# Tuning an antibody against an RNA 2',3'-cyclic phosphodiesterase

The target is the RNA 2',3'-cyclic phosphodiesterase of Halomonas, possibly one domain of it, with residues written unprefixed: MANQRRLFLALWPDPAMREELSRATDQAHRACGGHPVAPENFHLTLAFLGQVPDERLPTLLALTNAFSWPSGTITLDRVGYFQHTGMLWLGSQAPTPDLLGLYQRLWRSLADEGLSAPEREFLPHVTLLRHAAPPSPGILPSVSLSWHYNTLQLIESVTTAGGPRYTSLATSSGE

The starting antibody Fv has heavy (H:) and light (L:) chains, each numbered sequentially: VH: QVQLQQPGAELVQPGTSVRLSCKASGYTSEFLFMHWVKQRPGQGLEWIGEIDTEDLYTNYNEKFKTKATLTVDKSSSTAYMQLSSLTSEDSAVYYCTRDQEPDIPHAYWGQGTLVTVSA VL: DIQMTQSPASLSASVGETVTITCRASGNIGDHLAWYQQKQGKSPQLLVYNTHKRADGVPSRFSGSESGTQYSLKINSLQPEDFGSYYCQHDGVKTATFGSGTKLELK

Predicted complex (target, then binder):
Amino acid sequence: MANQRRLFLALWPDPAMREELSRATDQAHRACGGHPVAPENFHLTLAFLGQVPDERLPTLLALTNAFSWPSGTITLDRVGYFQHTGMLWLGSQAPTPDLLGLYQRLWRSLADEGLSAPEREFLPHVTLLRHAAPPSPGILPSVSLSWHYNTLQLIESVTTAGGPRYTSLATSSGE
Amino acid sequence: QVQLQQPGAELVQPGTSVRLSCKASGYTSEFLFMHWVKQRPGQGLEWIGEIDTEDLYTNYNEKFKTKATLTVDKSSSTAYMQLSSLTSEDSAVYYCTRDQEPDIPHAYWGQGTLVTVSA
Amino acid sequence: DIQMTQSPASLSASVGETVTITCRASGNIGDHLAWYQQKQGKSPQLLVYNTHKRADGVPSRFSGSESGTQYSLKINSLQPEDFGSYYCQHDGVKTATFGSGTKLELK
Repeated sequence: MANQRRLFLALWPDPAMREELSRATDQAHRACGGHPVAPENFHLTLAFLGQVPDERLPTLLALTNAFSWPSGTITLDRVGYFQHTGMLWLGSQAPTPDLLGLYQRLWRSLADEGLSAPEREFLPHVTLLRHAAPPSPGILPSVSLSWHYNTLQLIESVTTAGGPRYTSLATSSGE
Repeated sequence: QVQLQQPGAELVQPGTSVRLSCKASGYTSEFLFMHWVKQRPGQGLEWIGEIDTEDLYTNYNEKFKTKATLTVDKSSSTAYMQLSSLTSEDSAVYYCTRDQEPDIPHAYWGQGTLVTVSA
Repeated sequence: DIQMTQSPASLSASVGETVTITCRASGNIGDHLAWYQQKQGKSPQLLVYNTHKRADGVPSRFSGSESGTQYSLKINSLQPEDFGSYYCQHDGVKTATFGSGTKLELK
């Protein structure tokens, strides 16, 4: 009998960036309702791994710990909304080639372990609200958050009565 | 690869309840809904409702609010729909369907469960 | 609540013909319209989402378009596997509404 864990790899903001994201979230939440993402849960997903057998966990821990990658900067200045899921998010208006390169390198390492990248184009974003009403045009009109990302985490996601709880299993610092 | 597995048929008595299962394999994103759809013989599709499989948030078509209850068992990756107080009007094929991405709805469909409510 | 009026209810056509199926929304739904194909005895399959975007693996002979509150699915050069039923769907905020369907039959 093999236990499984729901895992993903994501960039995690430092406390100063979490505070900035939290202020944007509070403003958006007043306008659109929904369920705000708790500040400790803000992240930018690079790889959603799904349900992973526990026997694979040591390999993923080793991959994460050994992963060498350059830190970088993304400007979060694009407000997006997926109506189907009520998901309001921040992304980048400008192309993010360094982040795309990081995404591709990570998936090449994961492919060596038999995990395949999704077929869809990479859309870097940080979710602020779930189950929100559609935003008015011009919501968060001056938003421009400069995020220096330097922390990659392997996260276990566990469903609880209050929503998902994220536990970091391994951390990799950017150079 | 996402696959949704449903039992082929359920034969049930009027006035009882039935719980339909939909076992999902594969996930493509962390914030996706499982939906349920009704189709009576020779008729069109009716959306029953949806459940977010990560935080258990639900929305129901008003017509089905007192008829259907959606739940998820995360340990078995199985979604459930309970239909209560069954009548002949509940005889239909019931599909589960899942989003591919937060903006790509109903990309994956189960094969459906034929529910027959017999007198 | 948004209602979707789909037409025609049935349509006969030959292999190689081009057909158009329409849905009219009772209100403004923007680009949140999807099209599904259901072959006899099978589950529906997503063809088009967000009015214009083809789902993975869907041939380019399928295309979606809109004009105001009217939405169309066009099938160029019908193939034998294209016969079956077609449904539009409004993918709304916390709701979904299917059209009544169009049965596409071999002439």

All structures and binding effects here are computed, and only experiments could confirm them.

## Trial 1: H:D55→K, H:Y57→N, H:P105→W

Imagine a binder differing from the template, our best design so far, only by these changes. How would its affinity compare? It is predicted to be far lower.

In CDR-H2, H:D55 forms a salt bridge with R130 and a hydrogen bond to H131, while H:Y57 lies against H35 and H131. In CDR-H3, H:P105 rests on H84. The variant cannot be placed reliably, so its contacts are unknown, but lysine may repel R130 and tryptophan may crowd H84.

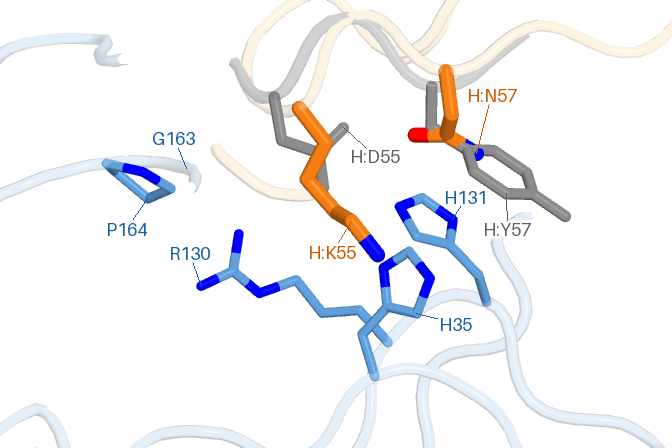
H:D55→K and H:Y57→N overlaid on the template's pose near H35, R130 and H131, with old side chains gray, new ones orange and target residues blue. In every panel, a dashed line is a polar contact in that particular model; the discussion ignores those that don't recur across predictions.

## Trial 2: H:S29→R, H:F33→Y, L:D91→Y

Does this variant bind more or less avidly than the template? Less avidly, the prediction says.

In CDR-H1, H:R29 only grazes F48, as serine does. H:Y33 keeps phenylalanine's packing against T85 and H131, adding hydrogen bonds to H131 and the T85 backbone. In CDR-L3, however, L:Y91 touches H84 without aspartate's hydrogen bonds to H84 and Q83. That loss may outweigh the gains.

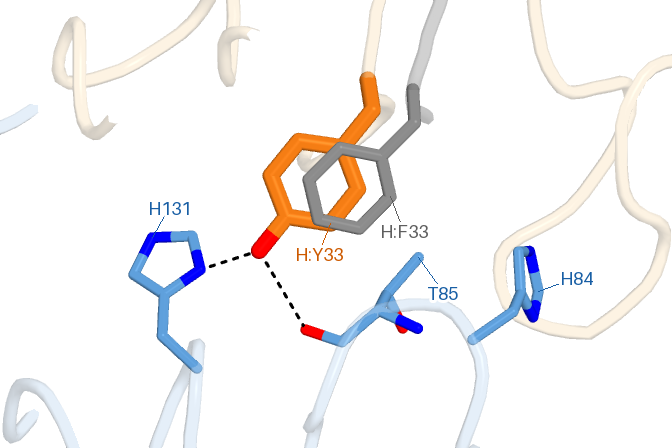
H:F33→Y beside H84, T85 and H131.

## Trial 3: H:E54→L, H:D55→G

Is this CDR-H2 pair harmful or helpful? Very harmful to predicted binding.

Two acids disappear: H:E54, paired with R6, and H:D55, paired with R130. No dependable pose emerges, perhaps because neither leucine nor glycine can balance an arginine's charge.

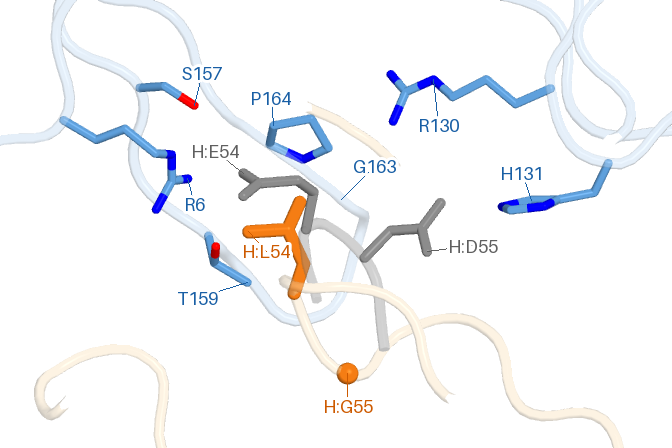
H:E54→L and H:D55→G overlaid on the template's pose near R6, R130 and H131.

## Trial 4: H:D99→S, L:G92→L

What is the likely effect of these changes? A loss in predicted binding.

H:D99, in CDR-H3, lies against H84 and hydrogen-bonds to it, whereas the shorter serine hardly reaches it. In CDR-L3, leucine brushes Q83 no more than glycine does. H:P102 also leaves M87, but the missing H84 bond seems the likelier cost.

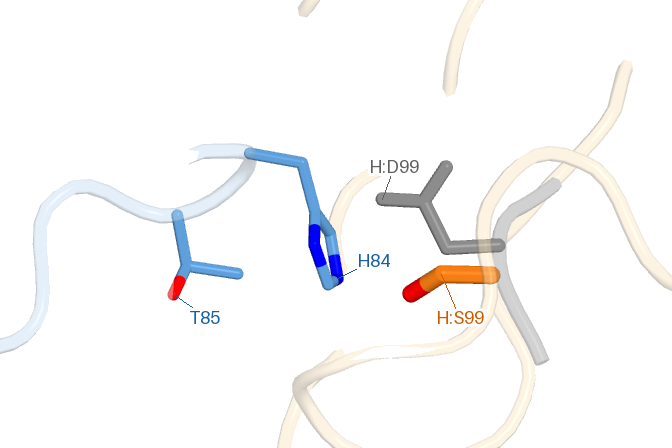
H:D99→S beside H84 and T85.

## Trial 5: L:H32→G, L:V93→P

Suppose someone claims this variant binds better. Would you agree? The prediction disagrees: it is about equal, so the template stays.

Glycine in CDR-L1 gives up histidine's hydrogen bond and packing with Q83. In CDR-L3, proline keeps valine's contact with Q83 but loses P134. The L:D91 backbone also releases Q83, while the H:P102 backbone gains a bond to T85, which may compensate.

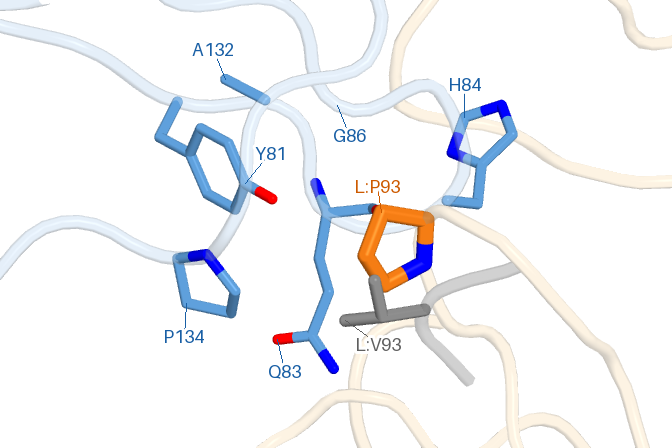
L:V93→P near Q83, H84 and P134.

## Trial 6: H:D52→H, H:P105→Q, L:H32→Y

Which way does predicted binding move? Sharply downward.

At H:52, in CDR-H2, histidine still touches H131 but lacks aspartate's hydrogen bond to it. H:Q105 makes only faint contact with H84, where proline sits snugly. L:Y32 meets Q83 without histidine's hydrogen bond. All three contacts weaken, so the blame cannot be divided.

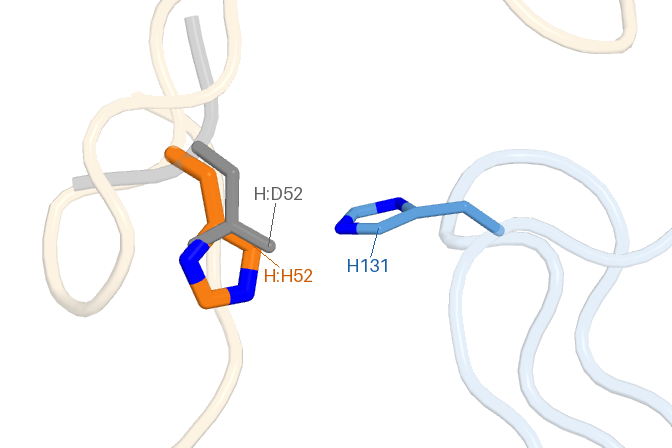
H:D52→H beside H131.

## Trial 7: H:Y27→F, H:D52→Y

Picture the template with just these two changes. How does its affinity compare? The computed affinity is much lower.

H:F27, in CDR-H1, loses tyrosine's slight contact with Q51. H:Y52 lies against T85 and H131, but the hydrogen bond to H131 is gone again. New bonds from H:K74 and H:D103 do not rescue the design. This suggests that a ring is a poor substitute for the small acid at H:52.

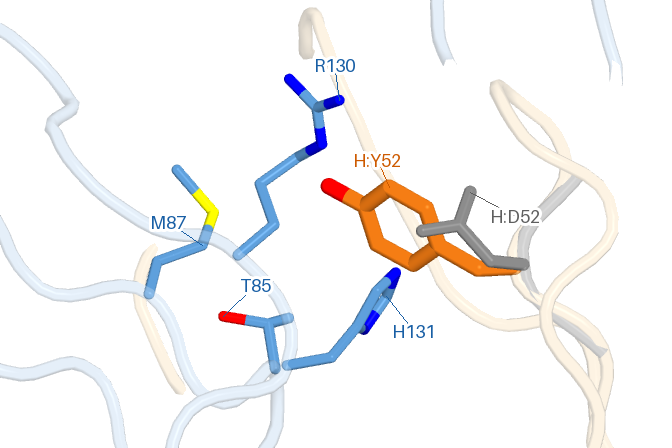
H:D52→Y near T85, R130 and H131.

## Trial 8: L:G92→D, L:V93→A

Would you expect this variant to bind more or less avidly? It is predicted to bind more avidly, and it becomes the template.

L:D92 settles against Q83, which glycine only skims. L:A93 trades valine's packing with Q83 and P134 for a backbone-to-backbone hydrogen bond with Q83. CDR-L3 may now fit that target loop more closely, though neither change is tested alone. H:P102 loses M87 here too, so that contact seems dispensable.

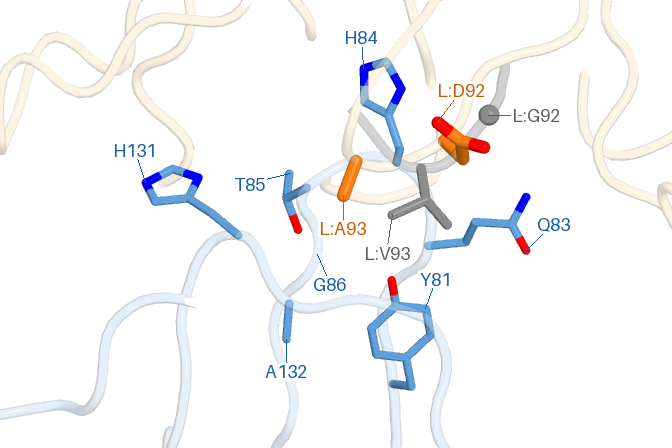
L:V93→A and L:G92→D near Q83 and H84, with the old binder overlaid on the new pose.

## Trial 9: H:T28→D, H:L56→Y, H:Y57→D

Do these changes help or harm? They harm modelled binding.

In CDR-H1, H:D28 swaps threonine's glancing contact with F48 for a salt bridge to R6. H:D57 still touches H35 and H131, as tyrosine does. But where H:L56 spans T159, T160 and A161, tyrosine meets only T159. H:T53 loses its backbone bond to T159, and H:E54 loses R130, its partner in this template. A looser CDR-H2 may cost more than the new bonds repay.

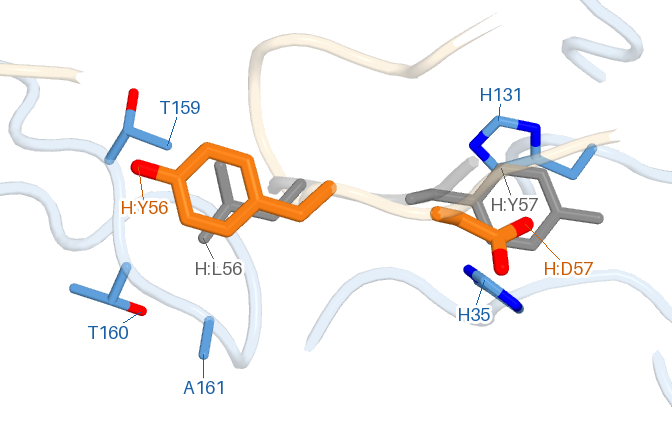
H:L56→Y and H:Y57→D near H35, H131, T159 and A161.

## Trial 10: H:P105→V, L:D91→P

What is this pair likely to do? Weaken binding, by the prediction.

Valine preserves proline's packing against H84. L:P91, though, scarcely meets H84 and loses aspartate's bonds to both H84 and Q83. Proline has neither a polar side chain nor a backbone NH, making it the likelier cause.

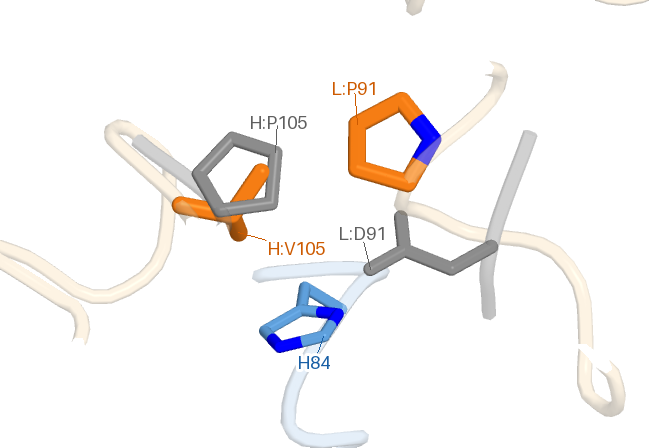
L:D91→P and H:P105→V around H84.

## Trial 11: H:L56→D, H:P102→L, L:H32→G

This variant outdoes the template: agree or disagree? Disagree; it is expected to bind worse.

H:L102, in CDR-H3, adds M87 to proline's contact with F82. However, H:D56 keeps only T159 of leucine's partners, and H:E54 again loses R130. L:G32 gives up its hold on Q83, as does the L:D91 backbone. Since L:G32 is tolerated in trial 5, suspicion leans toward H:D56.

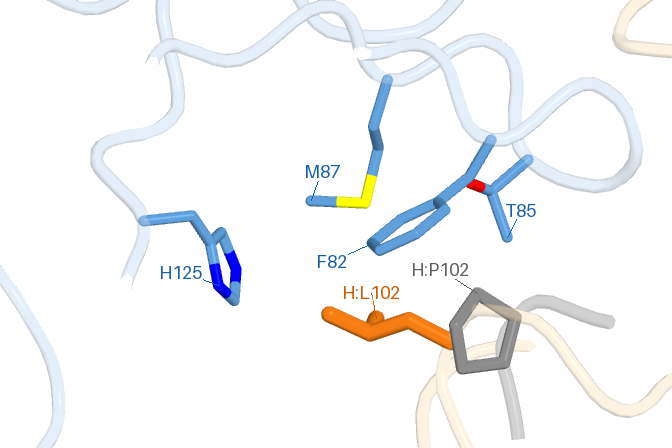
H:P102→L near F82 and M87.

## Trial 12: H:F31→D, H:E54→I, L:D91→S

In which direction does computed binding go? Upward, and all three changes join the template.

H:D31, in CDR-H1, gives up phenylalanine's packing with M87 and only brushes T85, M87 and R130. H:I54 loses glutamate's links to R130 and S157, but stays against P164, a natural partner for a nonpolar side chain, and gains a backbone bond to T159. L:S91 keeps the bonds to Q83 and H84 that tyrosine and proline lose. Elsewhere, H:E30 bonds to H43 and L:H90 to Q83. No single change can claim the gain, but H:54 apparently needs no acid.

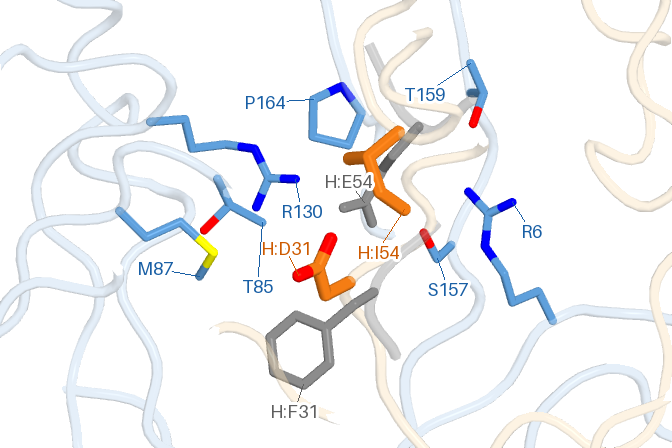
H:E54→I and H:F31→D near M87, R130, T159 and P164.

## Trial 13: H:D55→G, L:H32→Y

Imagine making only these changes to the new template. Where does affinity land? Far lower, as modelled.

Glycine loses aspartate's links to R130 and H131, and L:Y32 touches Q83 without histidine's hydrogen bond. The binder shifts, with H:E30 leaving H43, T45 and F48 for M87 and R130. H:D55 may therefore anchor the whole pose, although it is never changed alone.

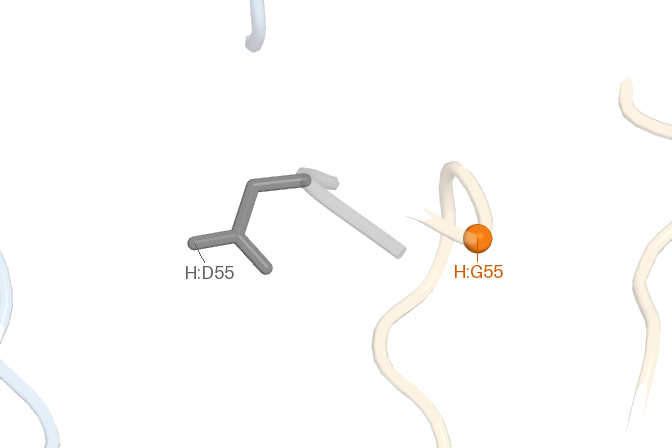
H:D55→G, with the old binder overlaid on the new pose and no target residue near enough to draw.

## Trial 14: H:H106→F, L:D31→N

Is this variant more or less avid than the template? About equally avid in the prediction, so the template stays.

Neither position, in CDR-H3 and CDR-L1 respectively, holds a lasting target contact before or after, which probably explains the result. H:I54 gains contact with R130 while H:L32 loses R6.

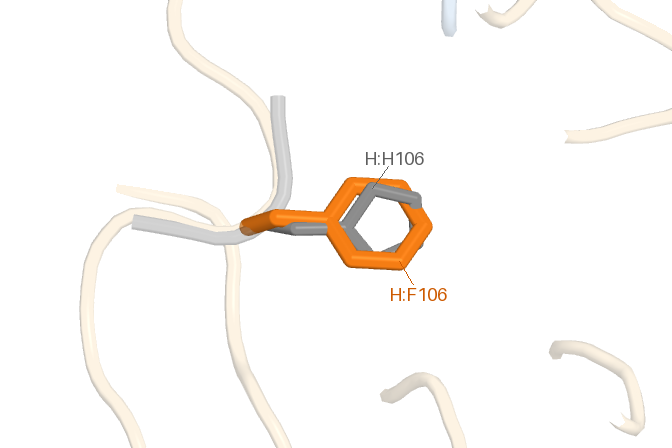
H:H106→F, with no target residue near enough to draw.

## The resulting design

The best design comes from trial 12, carrying H:F31→D, H:E54→I, L:D91→S, L:G92→D and L:V93→A. It is predicted to bind far better than the start, with a confidently modelled interface.

Its sequence is: VH: QVQLQQPGAELVQPGTSVRLSCKASGYTSEDLFMHWVKQRPGQGLEWIGEIDTIDLYTNYNEKFKTKATLTVDKSSSTAYMQLSSLTSEDSAVYYCTRDQEPDIPHAYWGQGTLVTVSA VL: DIQMTQSPASLSASVGETVTITCRASGNIGDHLAWYQQKQGKSPQLLVYNTHKRADGVPSRFSGSESGTQYSLKINSLQPEDFGSYYCQHSDAKTATFGSGTKLELK

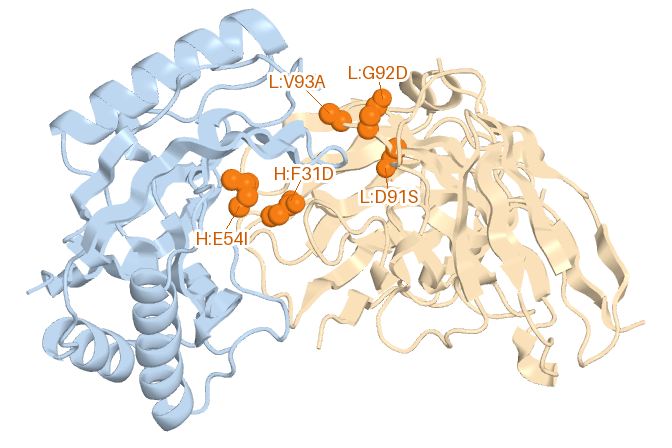
The final complex, with the target pale blue, the binder pale orange and side chains that differ from the start as orange spheres.

## What this target wants

The predictions favor aspartates at H:52 and H:55, facing R130 and H131. Every variant replacing either has far weaker predicted binding, though always alongside other changes. Nearby, they favor aromatic H:F33 and H:Y57 against H131, and aliphatic H:I54 and H:L56 against P164 and T159. H:E30 supplies hydrogen bonds to H43 and T45, while H:E101 pairs with R120.

Around Q83 and H84, they favor a small hydrogen-bonding residue at L:91, followed by aspartate and alanine, with H:D99 and H:P105 retained.

They discourage lysine or glycine at H:55, rings at H:52, tyrosine or aspartate at H:56, and tyrosine or proline at L:91. New contacts elsewhere seldom appear to repay the loss of the polar links to R130, H131 and H84.